Substitutions in a nanobody against a Flavobacteriaceae protein tyrosine phosphatase

The target is a protein tyrosine phosphatase from Flavobacteriaceae, with this sequence: MSEQPSKKEFYRLEDFGIKTILNFRRLKDDAKKAKGTQLQLEHLPLKAAEINEKDIITGLQIINTAQKPILIHCWHGSDRTGVMTAAYRIVFENWSKEDAIKEFRRPEFGYHEKWYPNLVDLLNDLDVTKIRDELGL

The starting nanobody, numbered sequentially along the chain: QVQLQESGGGLVEAGGSLRLSCLGSGLALRFYRMGWFRQAPGKEREFVASISSSDGSTNYADSVKGRFTISRDNAKNTVYLQMSSLKPEDTAVYYCAGVTLSQPLVWGQGTQVTVSS

Backbone model:
Amino acid sequence: MSEQPSKKEFYRLEDFGIKTILNFRRLKDDAKKAKGTQLQLEHLPLKAAEINEKDIITGLQIINTAQKPILIHCWHGSDRTGVMTAAYRIVFENWSKEDAIKEFRRPEFGYHEKWYPNLVDLLNDLDVTKIRDELGL
Amino acid sequence: QVQLQESGGGLVEAGGSLRLSCLGSGLALRFYRMGWFRQAPGKEREFVASISSSDGSTNYADSVKGRFTISRDNAKNTVYLQMSSLKPEDTAVYYCAGVTLSQPLVWGQGTQVTVSS
């Protein structure tokens, strides 16, 4: 699906002013390719088919406390990154679930809805009040 | 579908000025940290300037500080690079780029700036 970024890409992100990168890949973190940068590296391994509300809260807590600006990614596949972005829109930016799901379905995310319909279900079922309480919002 | 399109490049004499524009289509640039990179022949693409999506704060490469100004007009979905006091070493293809929470860098096609001595 997506190509893995080069070491040059990590330096360009740092030059761009990104402070933190959160990676959702199950097996690989960014440490080798980000070597030499000052980027803060966070890793939350996720499986697209198994993401639940606790995973969303964990990911949003990392985003909430991280040095900003932050980039979230999974470099291989877009489903995990997309659902977390949608959750961020809903919880931090007060988007409606409808609008966040519409963005998640845009082609640039590459969301595989046929394989992972659970992700839209998860977003629709989020208890936003509970999540905001847990994040101190 | 999502695209950044640069314009405003061209040939200019040393000491001159030029304004580059970067128009977004299929994406709302107000959510993006936007910036400019440049690449001279045979060289690596290098950072020029960036502007934050949140508070409009800017950052510049040392080589362009005081001469270049990045700005944005969210209503027009456009980012600008005002270049002044241009030097031959500013000759390059200039690329608009954007990054947001979840997207890897989005790049434009580039626009050529040539500064003659």
């Amino acid at each position: 699906m997506s190509e893995q970024p080069s070491k040059k890409e990590f330096y360009r992100l740092e030059d761009f002013g990104i402070k933190t990168i959160l990676n959702f890949r199950r097996l690989k973190d960014d440490a080798k390719k980000a070597k030499g940068t000052q980027l803060q590296l966070e890793h939350l391994p996720l499986k697209a088919a198994e993401i639940n509300e606790k995973d969303i809260i964990t990911g949003l807590q990392i985003i909430n406390t991280a040095q900003k600006p932050i980039l979230i990614h999974c470099w291989h596949g877009s489903d995990r990154t997309g659902v977390m972005t949608a959750a961020y829109r809903i919880v931090f930016e007060n988007w409606s679930k409808e609008d966040a799901i519409k963005e998640f379905r845009r082609p640039e995310f590459g969301y595989h809805e046929k394989w992972y319909p659970n992700l839209v279900d998860l977003l629709n079922d989020l208890d936003v009040t509970k999540i905001r309480d847990e994040l101190g919002l | 579908q999502v695209q950044l399109q640069e314009s405003g490049g061209g040939l200019v004499e040393a000491g001159g000025s030029l304004r580059l524009s970067c128009l977004g289509s299929g994406l709302a640039l107000r959510f993006y940290r936007m910036g400019w990179f440049r690449q001279a022949p045979g060289k690596e693409r290098e950072f020029v300037a960036s502007i934050s999506s949140s508070d409009g704060s800017t950052n510049y490469a040392d080589s362009v500080k005081g001469r270049f100004t990045i700005s944005r007009d969210n209503a027009k979905n456009t980012v600008y690079l005002q270049m002044s006091s241009l030097k031959p070493e500013d000759t390059a293809v200039y690329y608009c780029a954007g990054v947001t929470l979840s997207q890897p860098l989005v790049w434009g096609q580039g626009t050529q700036v040539t500064v003659s001595s």

All structures and binding effects described here are predictions, and none is measured.

In the first trial, G26K+A97G+Q103E is expected to weaken binding relative to the starting design. In the binder's CDR3, G97 loses the methyl group that rests on target F16, while E103 still lies against target F109. K26, in CDR1, only grazes target R106. The loss at F16 may matter, but the three effects cannot be separated. The starting design remains the current lead.

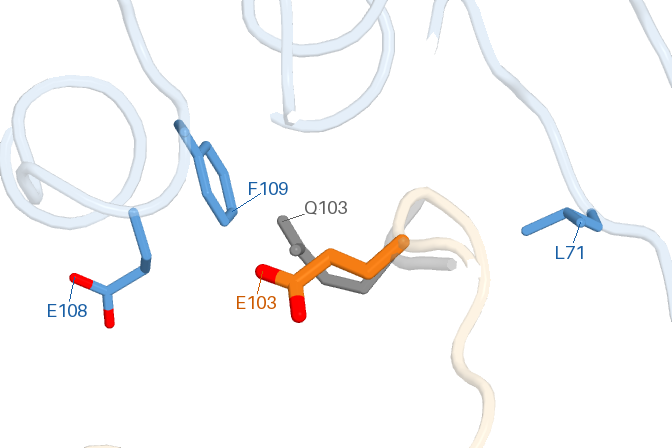
Q103E beside target L71, E108 and F109, with the old side chain gray, the new one orange and target residues blue. Each close-up shows one of several predicted models, with close polar atoms joined by dashes; the text goes by what most predictions agree on, which may be fewer bonds.

Next to the current lead, the G26S+L101I+L105N variant is predicted to bind much worse, and no reliable pose emerges. Binder L105 in CDR3 normally sits against target L13 and F16, so a polar asparagine plausibly suits that greasy patch poorly, though it is not tested alone.

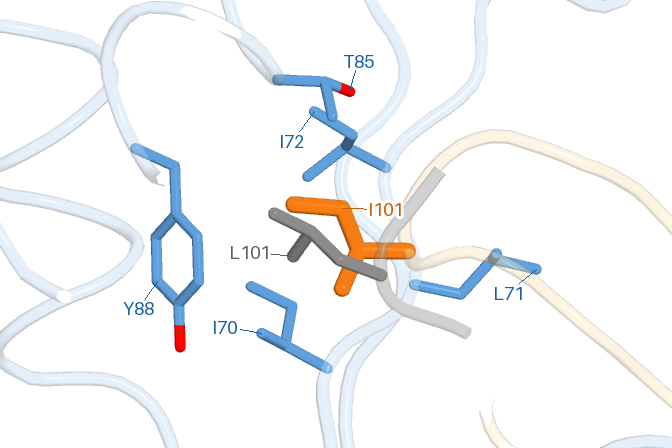
L101I with target I70, L71, I72, T85 and Y88.

F31L is annotated as affinity-enhancing in the prediction. In CDR1, the binder's F31 leans on target W95, whereas the smaller leucine finds no steady partner. The contacts do not explain the gain. F31L is carried into the current lead.

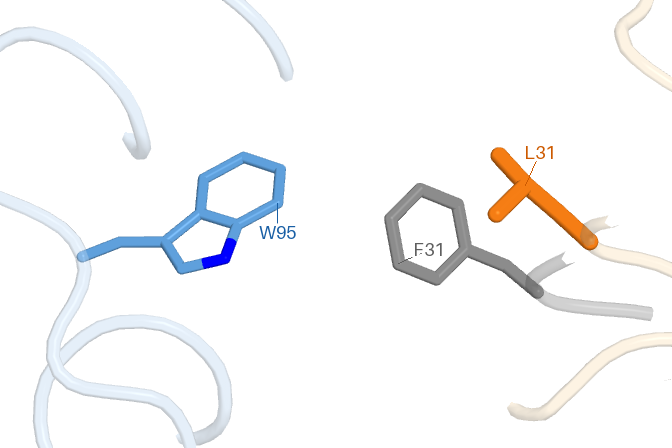
F31L near target W95.

If L105F is introduced, modelled binding improves greatly. The leucine touches target R12, L13 and F16; phenylalanine keeps these and reaches E9. Its broad ring probably covers this helix face more fully. Nearby, binder S50 gains a hydrogen bond to the backbone of target F16, and binder V99 and P104 settle against target L13 and L71, respectively. L105F is kept.

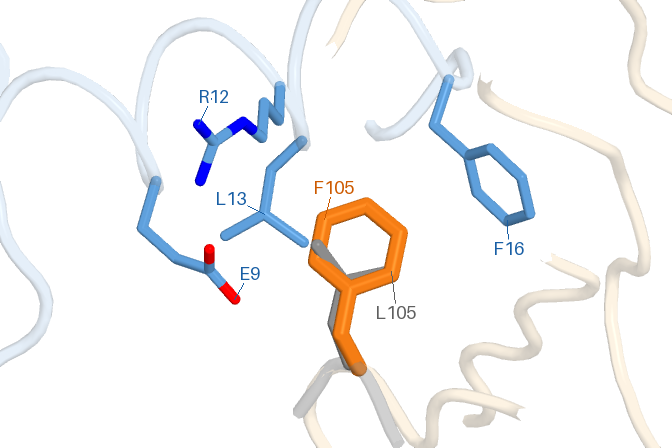
L105F against target E9, R12, L13 and F16.

Introducing L101I leaves predicted affinity about the same. Both versions of this CDR3 residue contact target I72 and Y88 and form a backbone-to-backbone hydrogen bond with I72. Isoleucine adds target I70, while binder V99 loses target L13. The pocket seems to accept either isomer, and the current lead is unchanged.

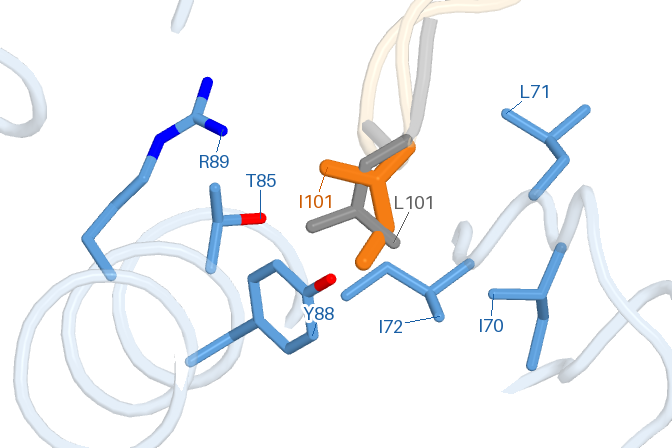
L101I among target I70, I72, T85 and Y88.

A28D+S54N+L101I is expected to leave binding roughly as is. Binder positions 28 in CDR1 and 54 in CDR2 have no lasting target contact before or after, which probably explains their tolerance. I101 again adds target I70. The variant is set aside.

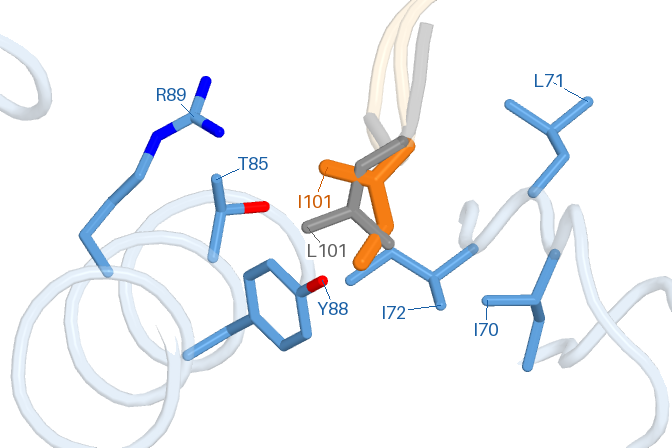
L101I beside target I70, I72, Y88 and R89.

Compared with the current lead, the S102G variant is predicted to bind about equally well. The CDR3 serine rests on target T85, while glycine merely brushes L71, I72, T81 and T85. Neighboring binder L101 picks up the T85 contact, perhaps making up the difference. Serine stays for now.

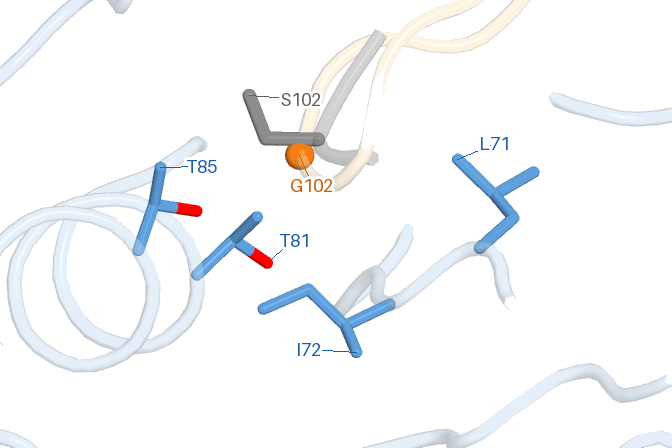
S102G near target L71, I72, T81 and T85.

The computed annotation for R33W+S50T+F105L is strongly affinity-reducing, with no dependable pose. All three original binder residues touch target F16, and R33 and S50 also hydrogen-bond to its backbone. Disturbing so much around one target residue is a likely cause, though no single substitution can be blamed from this trial.

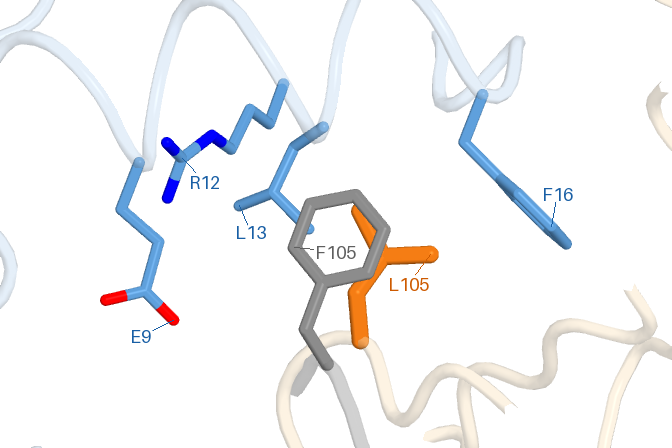
F105L with target E9, R12, L13 and F16.

With Q103R in the binder, modelled binding stays about the same. The CDR3 glutamine only skims target L71, and arginine skims L71 and E108. Opposite charges come close without forming a salt bridge, which may be why nothing is gained. Q103 is retained.

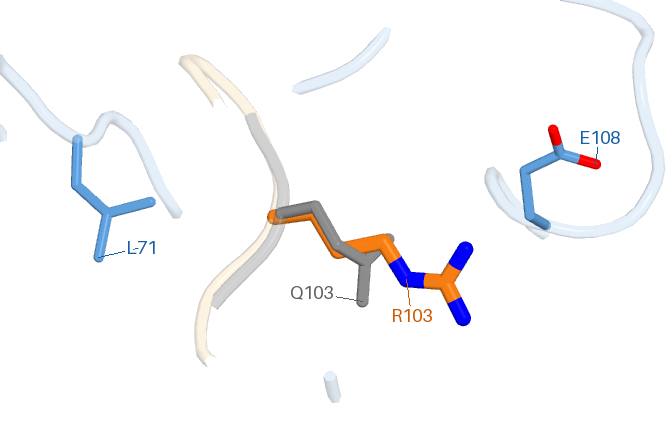
Q103R near target L71 and E108.

Introducing L29I+L101I+Q103R keeps predicted affinity near that of the current lead. Binder position 29 in CDR1 makes no steady contact with either side chain, I101 adds target I70, and R103 stays at the fringe of target E108. Combining these conservative or peripheral substitutions brings no advantage, and they are not adopted.

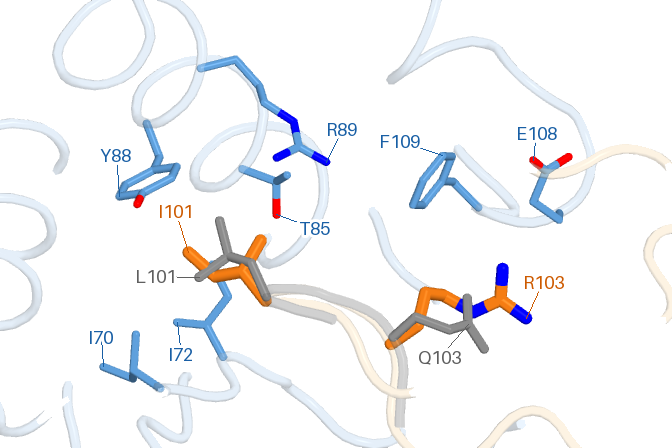
L101I and Q103R with target I70, I72, Y88, E108 and F109.

T100S+L101I+S102G is expected to improve binding. Binder I101 now reaches target I63 as well as I70, I72 and Y88, and keeps its backbone hydrogen bond. On either side of it, S100 and G102 touch the target only lightly. In CDR1, binder G26 gains a backbone hydrogen bond to target R106, and L31 and R33 meet target W95 and P69, respectively.

Smaller neighbors may let the isoleucine seat more deeply. However, L101I and S102G are each neutral alone and T100S is never isolated, so the credit belongs to the combination. All three enter the current lead.

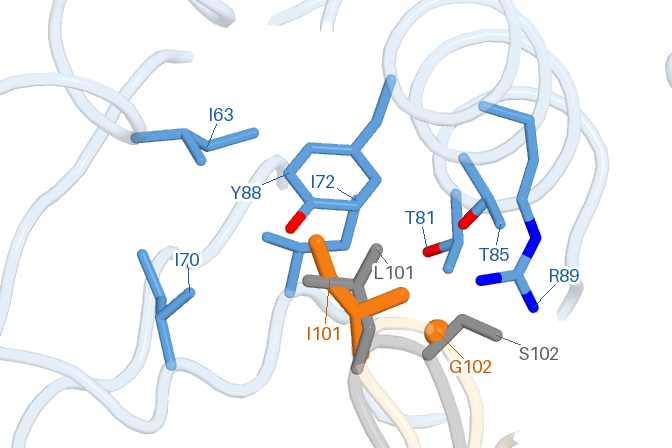
L101I and S102G with target I63, I70, I72, T85 and Y88.

Against this updated lead, the I101L+G102S+F105L variant is predicted to bind far worse. Binder L101 gives up target I63 and I70 while gaining T85, and S102 meets target T85 and F109. L105 falls short of target E9, and binder S50 loses its hold on target F16. Both hydrophobic anchors appear less well seated, so the reversions are discarded.

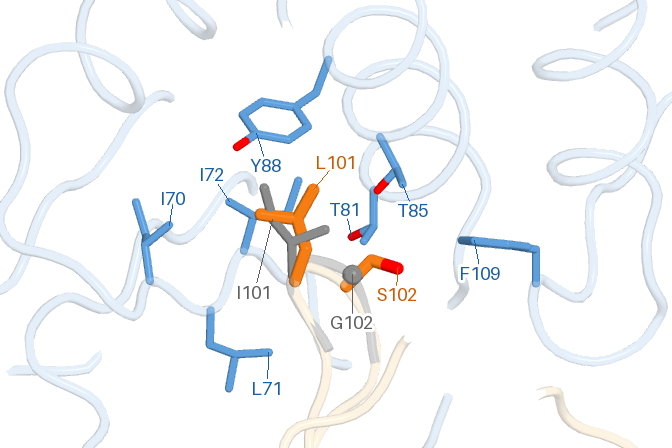
I101L and G102S with target I70, I72, T85, Y88 and F109.

L31R+G102E+F105Y is annotated as sharply affinity-reducing, and the prediction yields no trustworthy pose. The current lead's contacts suggest several possible problems. Arginine at binder position 31 would face the like-charged target R89, glutamate would need room where G102 lies close to the target, and tyrosine would bring a hydroxyl toward target L13 and F16.

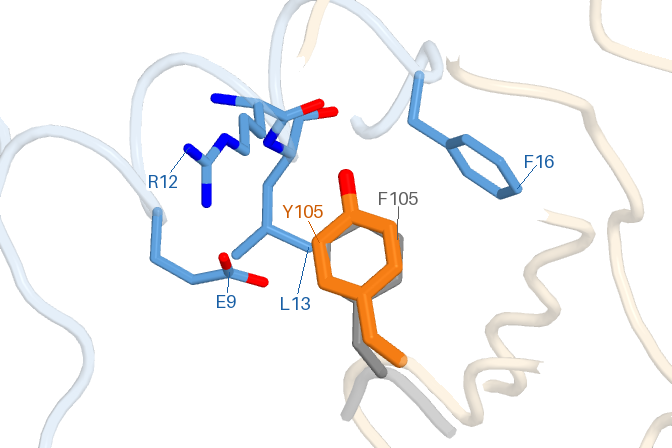
F105Y beside target E9, R12, L13 and F16.

If M34F is introduced, modelled binding weakens greatly. This CDR1 residue hardly reaches target F16 in either form, so direct contacts do not explain the drop. Position 34 usually points into a nanobody's core, where a rigid ring could displace the loops. In keeping with that idea, binder G26 loses its hydrogen bond to target R106 and binder W107 leaves target R12, although other contacts appear. M34 stays.

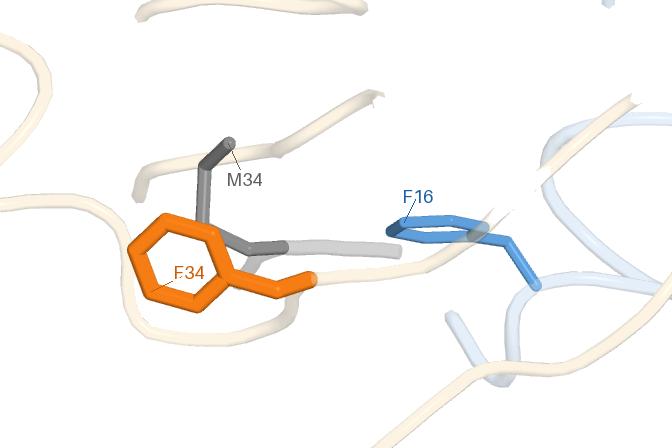
M34F near target F16.

Introducing L31Y+G102D+F105G lowers predicted affinity steeply and leaves no credible pose. Glycine removes the whole side chain that binder position 105 lays on the target helix. Aspartate at 102 adds a charge close to target L71 and I72, and tyrosine enlarges position 31. The missing ring is a plausible cause, but the others may contribute.

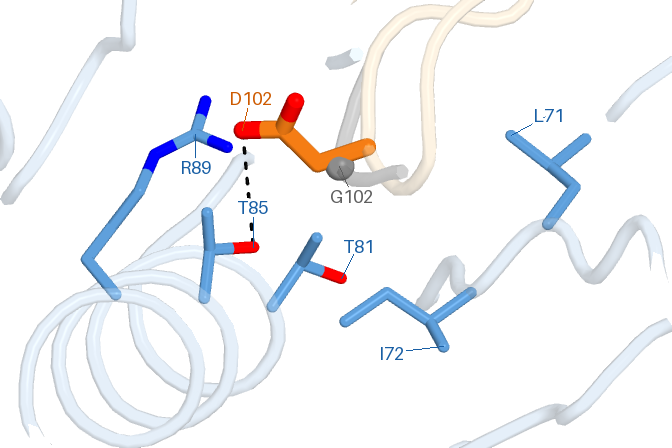
G102D with target L71, I72, T81, T85 and R89.

L31E+V99I+I101V is expected to weaken binding greatly, again without a reliable pose. Binder V99 fits against target L13, F16 and I18, where an extra carbon might crowd it, and valine at 101 might fall short of target I63. E31 also places a charge where leucine meets target W95. These remain untested explanations.

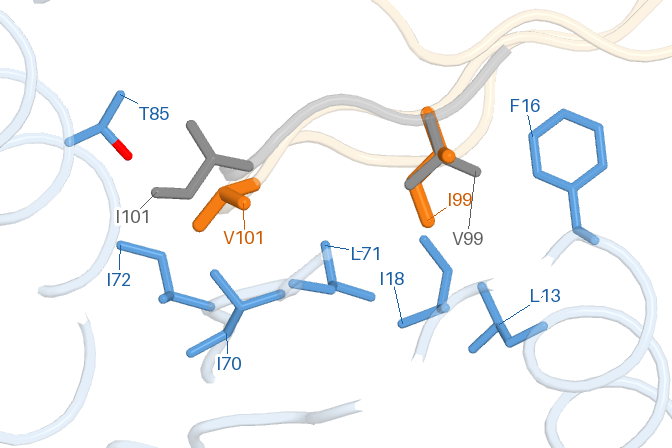
V99I and I101V, laid onto the earlier design's pose, with target L13, F16, I18, I70 and I72.

Next to the current lead, the G98L variant is predicted to bind much worse. The CDR3 glycine lightly touches target F16, whereas the leucine has no stable contact and the binder adopts a different pose. The loop probably needs glycine's small size or backbone freedom here, so G98 is retained.

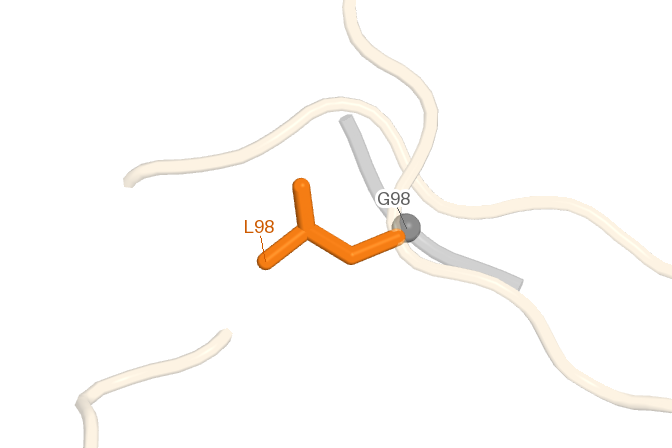
G98L, with the old binder laid onto the new pose and no target residue close enough to draw.

The computed annotation for F105L alone is strongly affinity-reducing. Leucine keeps only target F16, losing E9, R12 and L13. Binder I101 and P104 also lose target I70 and L71, respectively, suggesting that the ring supports the rest of CDR3. This reversion could by itself account for much of the loss in the earlier combinations containing it.

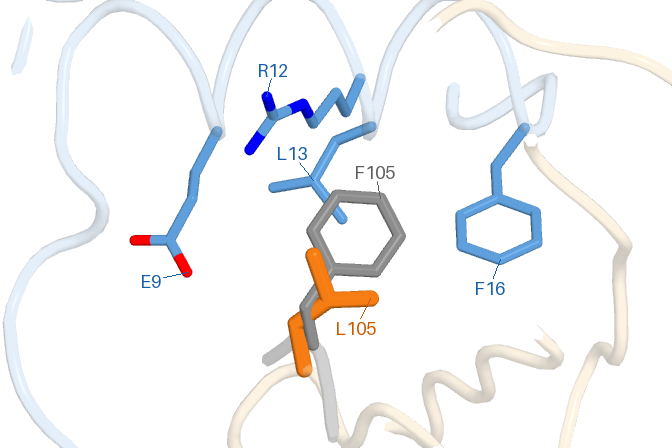
F105L against target E9, R12, L13 and F16.

The best design overall carries F31L+T100S+L101I+S102G+L105F. It has a confidently modelled interface and is predicted to bind far better than the starting nanobody.

Its sequence is: QVQLQESGGGLVEAGGSLRLSCLGSGLALRLYRMGWFRQAPGKEREFVASISSSDGSTNYADSVKGRFTISRDNAKNTVYLQMSSLKPEDTAVYYCAGVSIGQPFVWGQGTQVTVSS

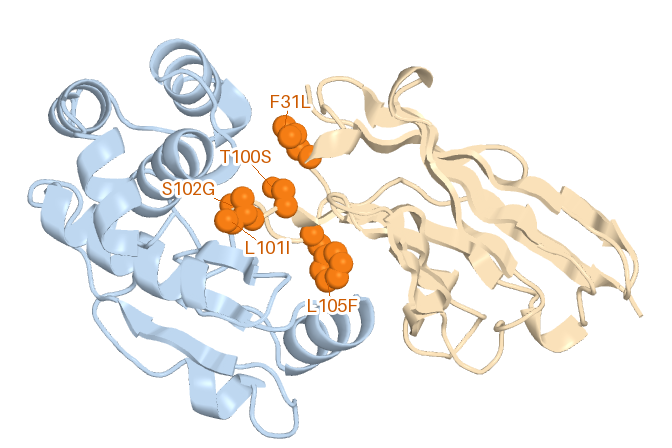
The final complex, with the target pale blue, the binder pale orange and side chains that differ from the start as orange spheres.

For this target, the predictions favor two hydrophobic anchors in the binder's CDR3. The clearest is phenylalanine at 105, spread over target E9, R12, L13 and F16. The other is an aliphatic residue at 101 that hydrogen-bonds through its backbone to target I72. It does best as isoleucine between the small S100 and G102, reaching target I63, I70, I72 and Y88.

The favored design also surrounds target F16 with binder F37, F47, A97 and V99, while R33 and S50 hydrogen-bond to that residue's backbone. At the edges, binder E44 forms a salt bridge with target K8, and leucine is preferred to phenylalanine at binder position 31, near target R89 and W95. The substitutions tried at binder positions 28, 29 and 54, and arginine at 103, offer no predicted gain.

The predictions argue against shrinking F105, adding bulk at G98 or putting a ring at M34. Polar residues at 105, acidic residues at 102 and charges at 31 also look unfavorable, though they appear only in combinations.